Nanobody designs against a Eubacteriales phage tail assembly protein

Target, the phage tail assembly protein: MYQEISLRLNDGSEQKFPFLATGTTAYRYKQVFHQDLMILLNKMENSEDDQTDMTVGDKLAFIMNAQAEKKDMNRLNVDAFLTWADQFDGAELFLHMQEFVTLYLGSRRTTSKPKKEAAQLKGK

Starting nanobody, numbered sequentially along the chain: QVQLVESGGGLVQAGGSLRLSCAASGFTGKILFVHWYRQAPGKEREWVAAIVVPNGETHYADSVKGRFTISRDNAKNTVYLQMNSLKPEDTAVYYCNVVTMERGLKMYEYWGQGTQVTVSS

The two are predicted to dock like this:
Amino acid sequence: MYQEISLRLNDGSEQKFPFLATGTTAYRYKQVFHQDLMILLNKMENSEDDQTDMTVGDKLAFIMNAQAEKKDMNRLNVDAFLTWADQFDGAELFLHMQEFVTLYLGSRRTTSKPKKEAAQLKGK
Amino acid sequence: QVQLVESGGGLVQAGGSLRLSCAASGFTGKILFVHWYRQAPGKEREWVAAIVVPNGETHYADSVKGRFTISRDNAKNTVYLQMNSLKPEDTAVYYCNVVTMERGLKMYEYWGQGTQVTVSS
């Protein structure tokens, strides 16, 4: 599943970045970060405590960008992630977390799909 | 029924303070993030601040760091934006934005109608 997302660089300019989620996204996430992507996402759904890891979106975005740009997956590591993430304002990736998670979940043929609704529903 | 109600906007002199409120009700999922955005006339909507509800982390746009504070009252499901040292450049409609996670890893985004903040020089 492919999407382009406009991200603001540190110089204030915006650039479209490609993102690709595939059947190997979760495997590559674990290979690079040594964490299980689906366990982390399920903790976001179920956890009420301060143990929720909010960096999952940034790391997922890195993997999906690397896949879309056809980067050498054997060279992906934490240092490459940090170098890639440093292009952006400190909150930029966090602000797009919903788009990254939705893109990944949409690539899975599971029982759930993302939905969006307007927050202000007058008279309803 | 989901409702987001912003309040606390108004007219204030430069250097003054306002506190915005975003009261959330009717949500069935877990609230993950609450953002404040603002939109000045003729400009695109811009992000201002965020709170990560589960762990309390806060994030700010550079233009408001040190002047604005986002906080949450867990008991009331209400998020505040304390705005100090206001400048004419802060004049905008301020929007509350809520991101939820529901069963099956479904994420939803909700917007309030906005509250006007006007800062006179």

All structures and binding outcomes here are computed predictions, and none has been measured.

The first mutant is Met107Phe, in CDR3, where the methionine rests against the target's Gln98 and Val101. Predicted binding is improved, and this becomes the working design. Phenylalanine keeps the same partners, so the gain probably comes from a broader, more rigid side chain covering this stretch of helix more fully.

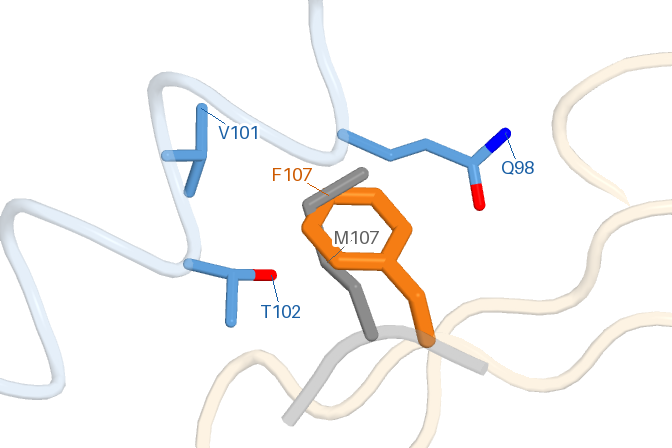
Met107Phe beside the target's Gln98, Val101 and Thr102, with the old side chain gray, the new one orange and target residues blue. The close-ups each come from a single predicted structure, whose polar contacts are dashed; some don't hold up in repeat predictions, and the text doesn't count them.

Phe33Tyr/Arg103Glu changes a CDR1 ring that packs against the target's Met54, Phe94 and Met97, and a CDR3 arginine that only grazes its Glu45. The mutant ranks worse and is dropped. The nanobody shifts, and Tyr33 lies against Phe94 and Leu95, away from both methionines. The added hydroxyl may suit this nonpolar patch poorly, though Glu103 also puts a negative charge near Glu45, and either could be responsible.

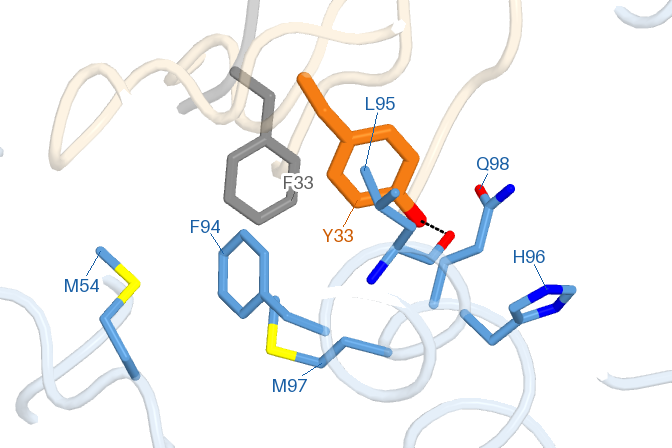
Phe33Tyr with the target's Met54 and residues Phe94 to Gln98.

Arg103Gly/Glu109Asn replaces two CDR3 residues with little contact: the arginine near the target's Glu45, and a glutamate that brushes its Gln98 and Ala118. Predicted affinity increases, and both substitutions join the working design. The backbone of Gly103 now hydrogen bonds to Glu45, and Asn109 hydrogen bonds to Gln98. Glycine may let the loop settle closer while asparagine supplies a well-placed amide, but their contributions cannot be separated.

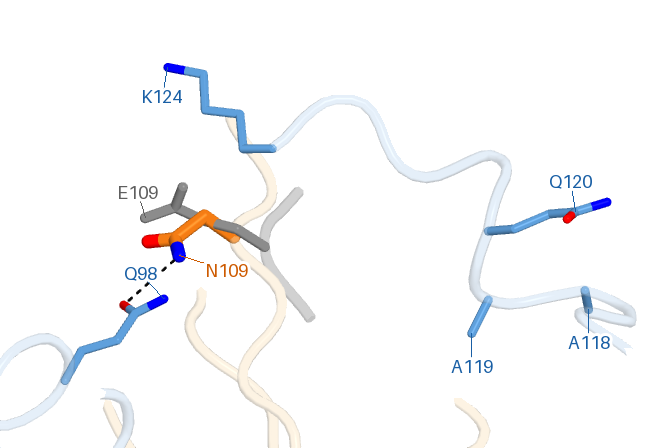
Glu109Asn with the target's Gln98, Ala118, Ala119, Gln120 and Lys124.

In Asn55Ser/Leu105Arg, the outgoing CDR2 asparagine touches the target's Asp50 and hydrogen bonds to the backbone of its Thr52. The outgoing CDR3 leucine sits against the target's Leu41, Glu45 and Leu105, and bonds to Glu45 through its backbone. This mutant is predicted to bind far worse and is discarded. Ser55 makes no lasting contact, and Arg105 only skims the target's Leu105 and Arg109. Serine is probably too short to reach, while arginine brings charge to a leucine-lined site close to another arginine.

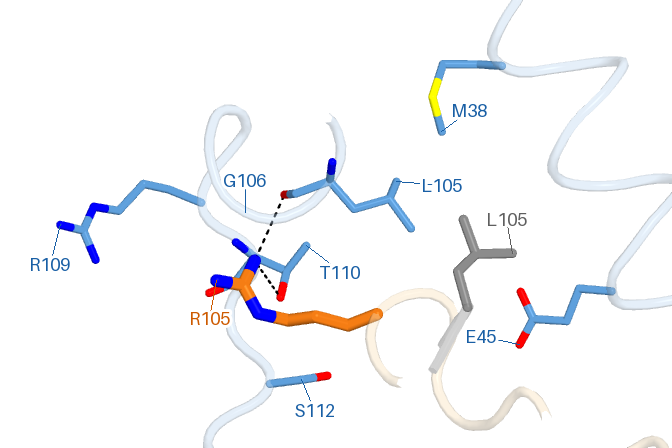
Leu105Arg among target residues including Met38, Glu45, Leu105 and Arg109.

Leu32Met alters a CDR1 residue lying against the target's Met44. Predicted binding is essentially unchanged, so leucine stays. The pose moves, but methionine still meets Met44, suggesting that either aliphatic side chain can serve here.

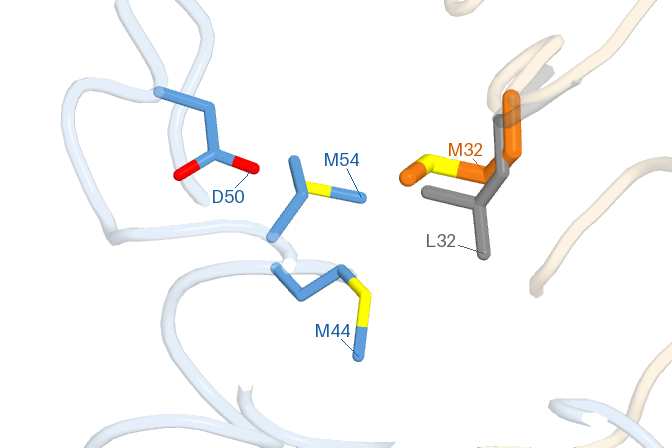
Leu32Met with the target's Met44, Asp50 and Met54.

Val99Gln/Gly103Pro replaces a nanobody valine at the edge of the target's Gln98, along with the glycine bonded to its Glu45. Predicted affinity decreases sharply, and neither substitution is kept. Gln99 gains a hydrogen bond to Gln98, but Pro103 loses the one to Glu45, and the nanobody's Leu32 and Asn55 give up their hold on the target's Met44 and Thr52. Proline has no backbone NH to donate and restricts the loop, making it a plausible cause, although the glutamine may share the blame.

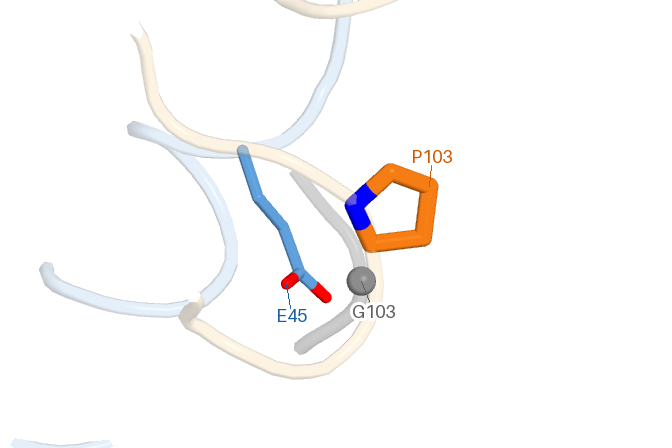
Gly103Pro near the target's Glu45, with the old binder laid onto the new pose.

Gly103Gln/Asn109Leu changes the same glycine and the asparagine that hydrogen bonds to the target's Gln98. It ranks far worse, leaving the working design as it is. Leucine cannot form that side-chain bond and only brushes the target's Ala119. Gln103 keeps its backbone bond to Glu45, but the nanobody's Leu105 loses its own. The cost may therefore come from both a missing polar contact and a disturbed loop.

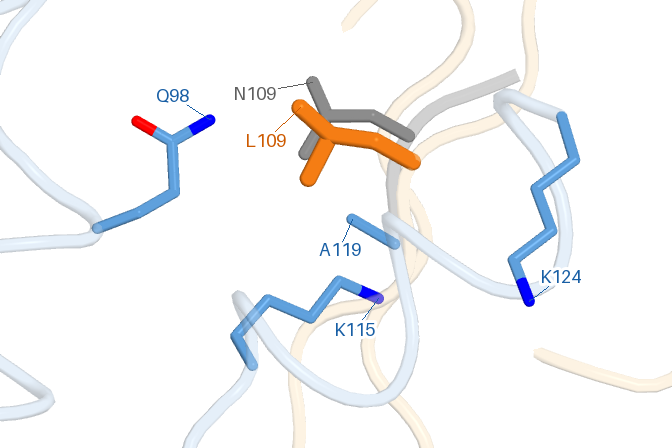
Asn109Leu with the target's Gln98, Lys115, Ala119 and Lys124.

Lys30Arg/Phe33Val lies wholly in CDR1. The lysine hydrogen bonds to the target backbone at Met44 and Ser47 and leans on Met44 and Glu45, while the phenylalanine touches the target's Phe94 and Met97. The pair is predicted to boost binding and is carried into the working design. Arg30 keeps the lysine's bonds and adds others to the Lys43 backbone and Thr52, as suits a guanidinium group reaching toward the end of a helix. Val33 touches only Phe94, but the nanobody's Leu32, Pro54 and Phe107 gain contact with the target's Met54, Thr52 and Met97, respectively. The smaller residue may let its neighbors approach, though the gain belongs to the pair.

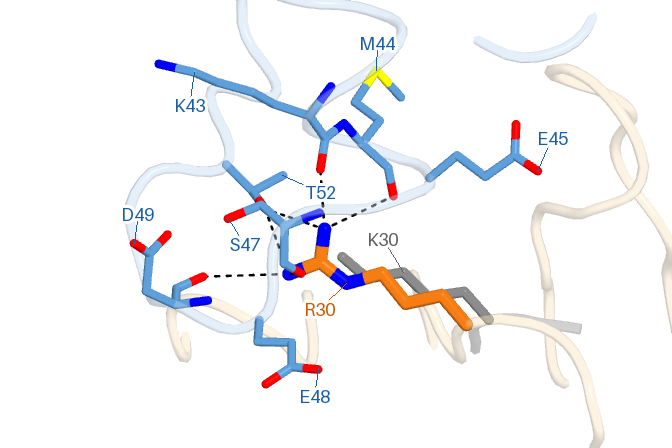
Lys30Arg with the target's Lys43, Met44, Glu45, Ser47, Glu48, Asp49 and Thr52.

Phe107Asp replaces a ring that now contacts the target's Met44, Met97, Gln98 and Val101. Predicted binding is greatly reduced, and phenylalanine is retained. The mutant has no reliable modelled pose, so its contacts cannot be read. A short, charged side chain would probably leave this largely hydrophobic site unfilled and be costly to bury.

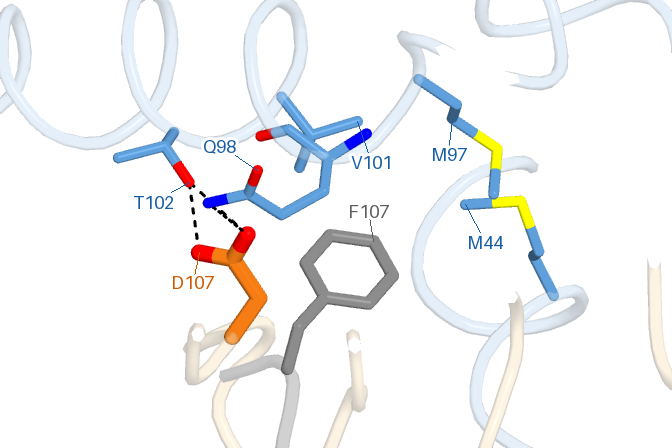
Phe107Asp with the target's Met44, Met97, Gln98, Val101 and Thr102.

Val33Phe/Pro54Ser restores the ring in place of the valine beside the target's Phe94, and removes a CDR2 proline resting on its Thr52. The mutant is predicted to bind worse and is set aside. Phe33 reaches the target's Met54, Phe94 and Met97, but the nanobody's Leu32 and Phe107 lose their contacts with those methionines. Ser54 only skirts the target loop, and Arg30 loses its bond to Thr52. The ring may displace useful neighbors, or the serine may loosen CDR2.

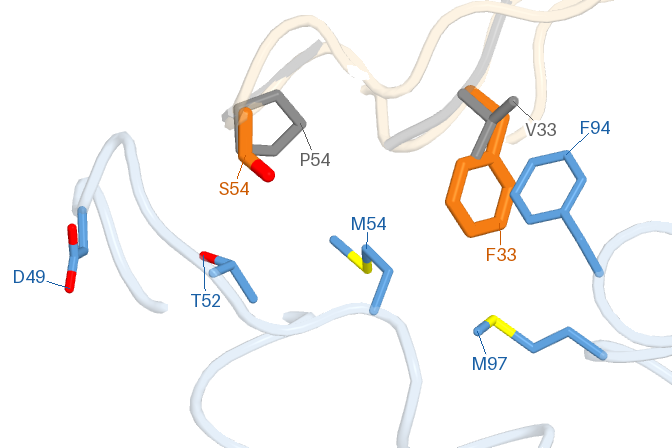
Val33Phe/Pro54Ser with the target's Asp49, Thr52, Met54, Phe94 and Met97.

Leu32Phe/Lys106Arg changes the leucine packed against the target's Met44 and Met54, and a CDR3 lysine that scarcely reaches its Arg109. Predicted affinity decreases, so the pair is not adopted. Phe32 adds contact with Met97, while Arg106 finds no stable partner. Meanwhile the nanobody's Arg30 loses its bonds to Lys43 and Thr52 and its packing against Glu45, hinting that the bulkier ring pushes CDR1 out of place.

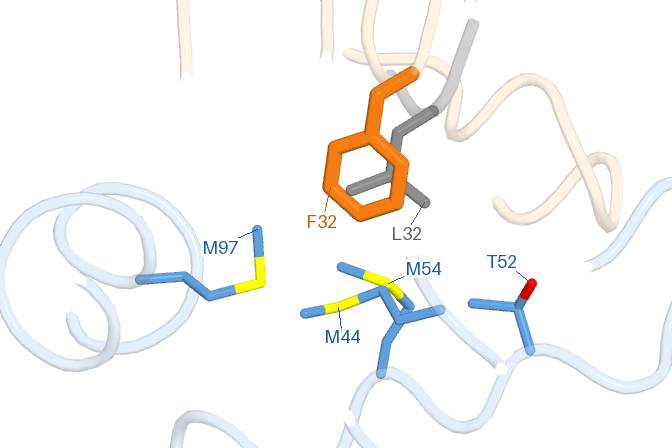
Leu32Phe with the target's Met44, Thr52, Met54 and Met97.

His59Met/Phe107Glu replaces a CDR2 histidine lying against the target's Phe94, and the ring that spans its Met44, Met97, Gln98 and Val101. The mutant ranks far worse and is rejected. No dependable pose emerges. Given the aspartate result, a negative charge at position 107 is the likely cause, and the effect of Met59 remains unknown.

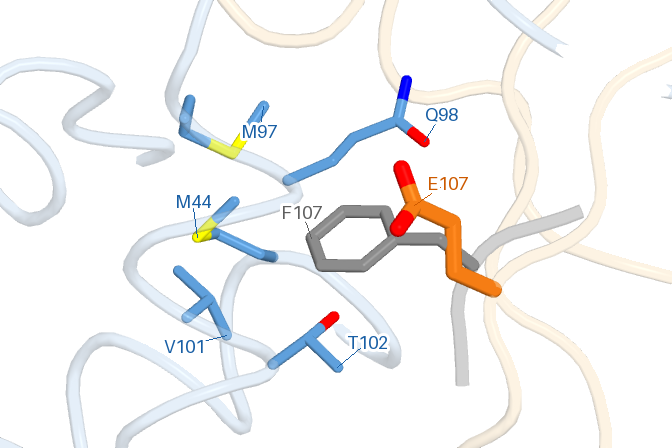
Phe107Glu with the target's Met44, Met97, Gln98, Val101 and Thr102, the variant laid onto the earlier design's pose.

Met101Phe/Gly104Ser alters a CDR3 methionine against the target's Met44 and Glu45, and a glycine whose backbone bonds to its Glu45 and Arg109. Predicted binding stays about the same, and the working design stands. Phe101 additionally reaches the target's Val101, while Ser104 keeps the Glu45 bond but loses the one to Arg109. Both may be tolerated, or a gain may offset a loss.

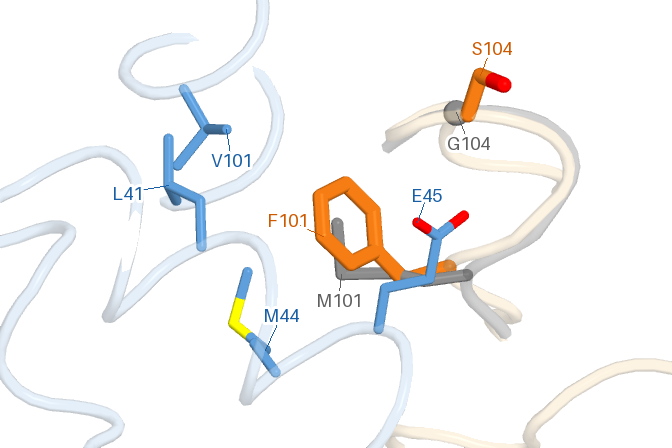
Met101Phe/Gly104Ser with the target's Leu41, Met44, Glu45 and Val101.

Gly103Leu changes only the glycine at position 103, whose backbone bonds to the target's Glu45. It is predicted to diminish binding, and glycine remains. Leu103 preserves that bond, but the backbone bond from the nanobody's Leu105 to Glu45 disappears, as it does in the Gln103 mutant. This suggests that the loop fits best around Glu45 with no side chain at 103.

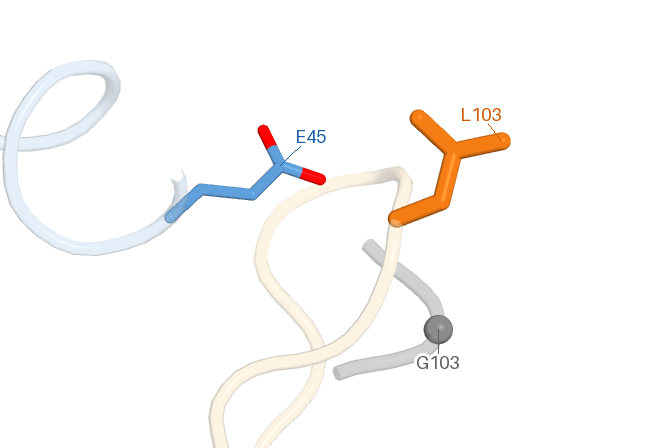
Gly103Leu beside the target's Glu45.

Pro54Met replaces the CDR2 proline that rests on the target's Thr52. Predicted binding is reduced, and the proline is kept. Methionine makes only glancing contact with the target's Ser47, Asp49, Asp50 and Thr52, and the nanobody's Arg30 loses its bonds to Thr52 and the Met44 backbone. Since the Ser54 mutant also loses the Thr52 bond, the compact, rigid proline may help hold this polar loop where the arginine can reach it.

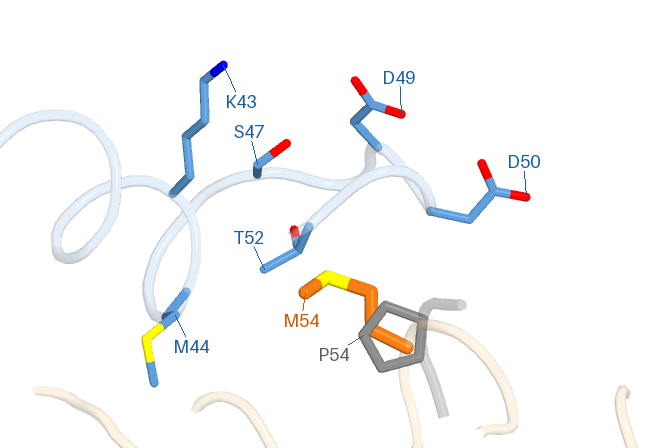
Pro54Met with the target's Lys43, Met44, Ser47, Asp49, Asp50 and Thr52.

Arg30Val removes the side chain that hydrogen bonds to the target's Thr52 and to its backbone at Lys43, Met44 and Ser47. The mutant ranks worse and is not taken forward. Valine touches Glu45, Asn46 and Ser47 but makes none of those bonds, so nonpolar packing seems a poor replacement for a long hydrogen bond donor.

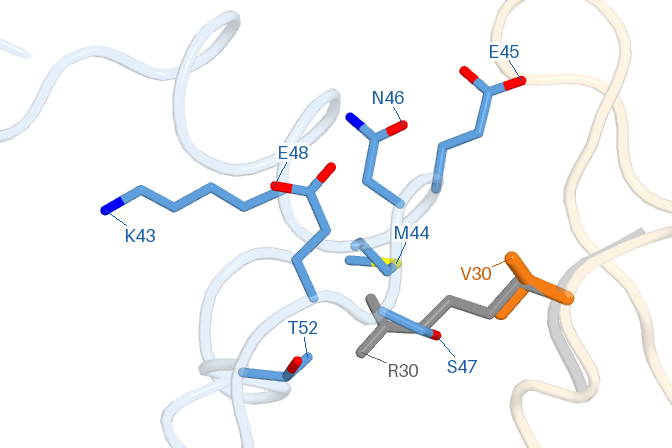
Arg30Val with the target's residues Lys43 to Glu48 and Thr52.

Lys106Arg, on its own, changes the lysine at the fringe of the target's Arg109. Predicted affinity is effectively unchanged, and lysine stays. Arginine again has no persistent target contact, which points to Leu32Phe as the source of the loss when the two are combined.

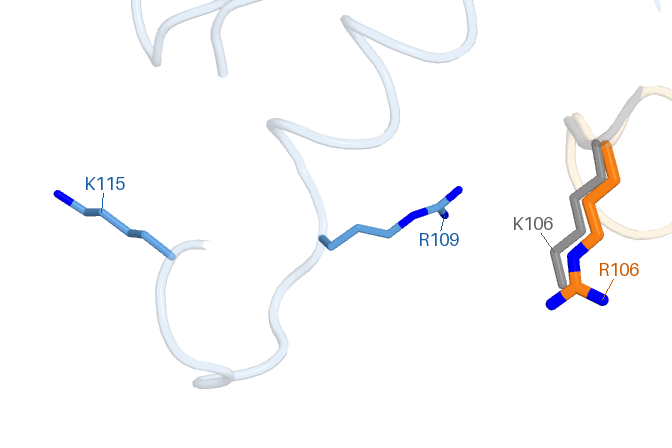
Lys106Arg with the target's Arg109 and Lys115.

The best design overall carries Lys30Arg/Phe33Val/Arg103Gly/Met107Phe/Glu109Asn. It is predicted to bind far better than the starting nanobody, with a confidently modelled interface.

Final sequence: QVQLVESGGGLVQAGGSLRLSCAASGFTGRILVVHWYRQAPGKEREWVAAIVVPNGETHYADSVKGRFTISRDNAKNTVYLQMNSLKPEDTAVYYCNVVTMEGGLKFYNYWGQGTQVTVSS

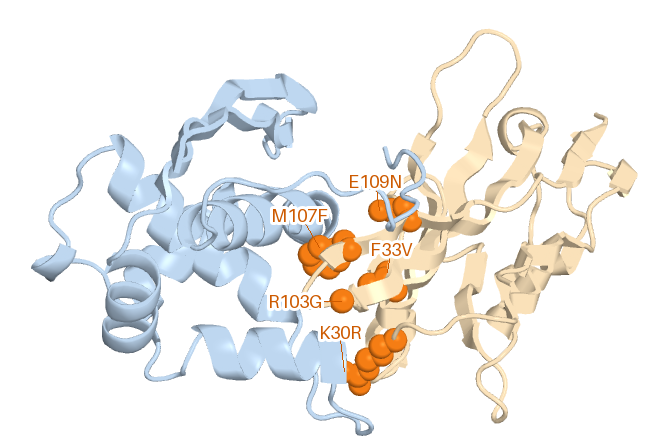
The whole final complex, with the target pale blue, the nanobody pale orange and side chains that differ from the start as orange spheres.

The predictions favor a binder that covers the target's hydrophobic helical surface and hydrogen bonds around its edges. Nanobody position 107 does best with phenylalanine against the target's Met44, Met97, Gln98 and Val101, and acidic residues there are strongly disfavored. Position 32 suits an aliphatic side chain, leucine or methionine, better than a ring. The target's Phe94 is surrounded by the nanobody's Val33, His35, Ala50, Val52 and His59, with framework Trp47 on the nearby Ala91 and Leu95, though none of these is tested alone. Valine at 33 is favored in combination with Arg30.

At the edges, the predictions favor a long donor at position 30, with arginine reaching the target's Lys43, Met44, Ser47 and Thr52, and proline at 54 beside it. The CDR3 backbone from 103 to 105 should stay free to bond with the target's Glu45, with glycine at 103 and leucine at 105 packing toward the target's Leu41. Asparagines at 55 and 109 supply bonds to the target's Thr52 and Gln98, although the evidence for them and for the nanobody's Leu105 comes from paired substitutions. Position 106 accepts lysine or arginine. The changes to avoid are charge on the hydrophobic surface, a side chain at 103, and extra bulk that gains a contact at the expense of its neighbors' hydrogen bonds.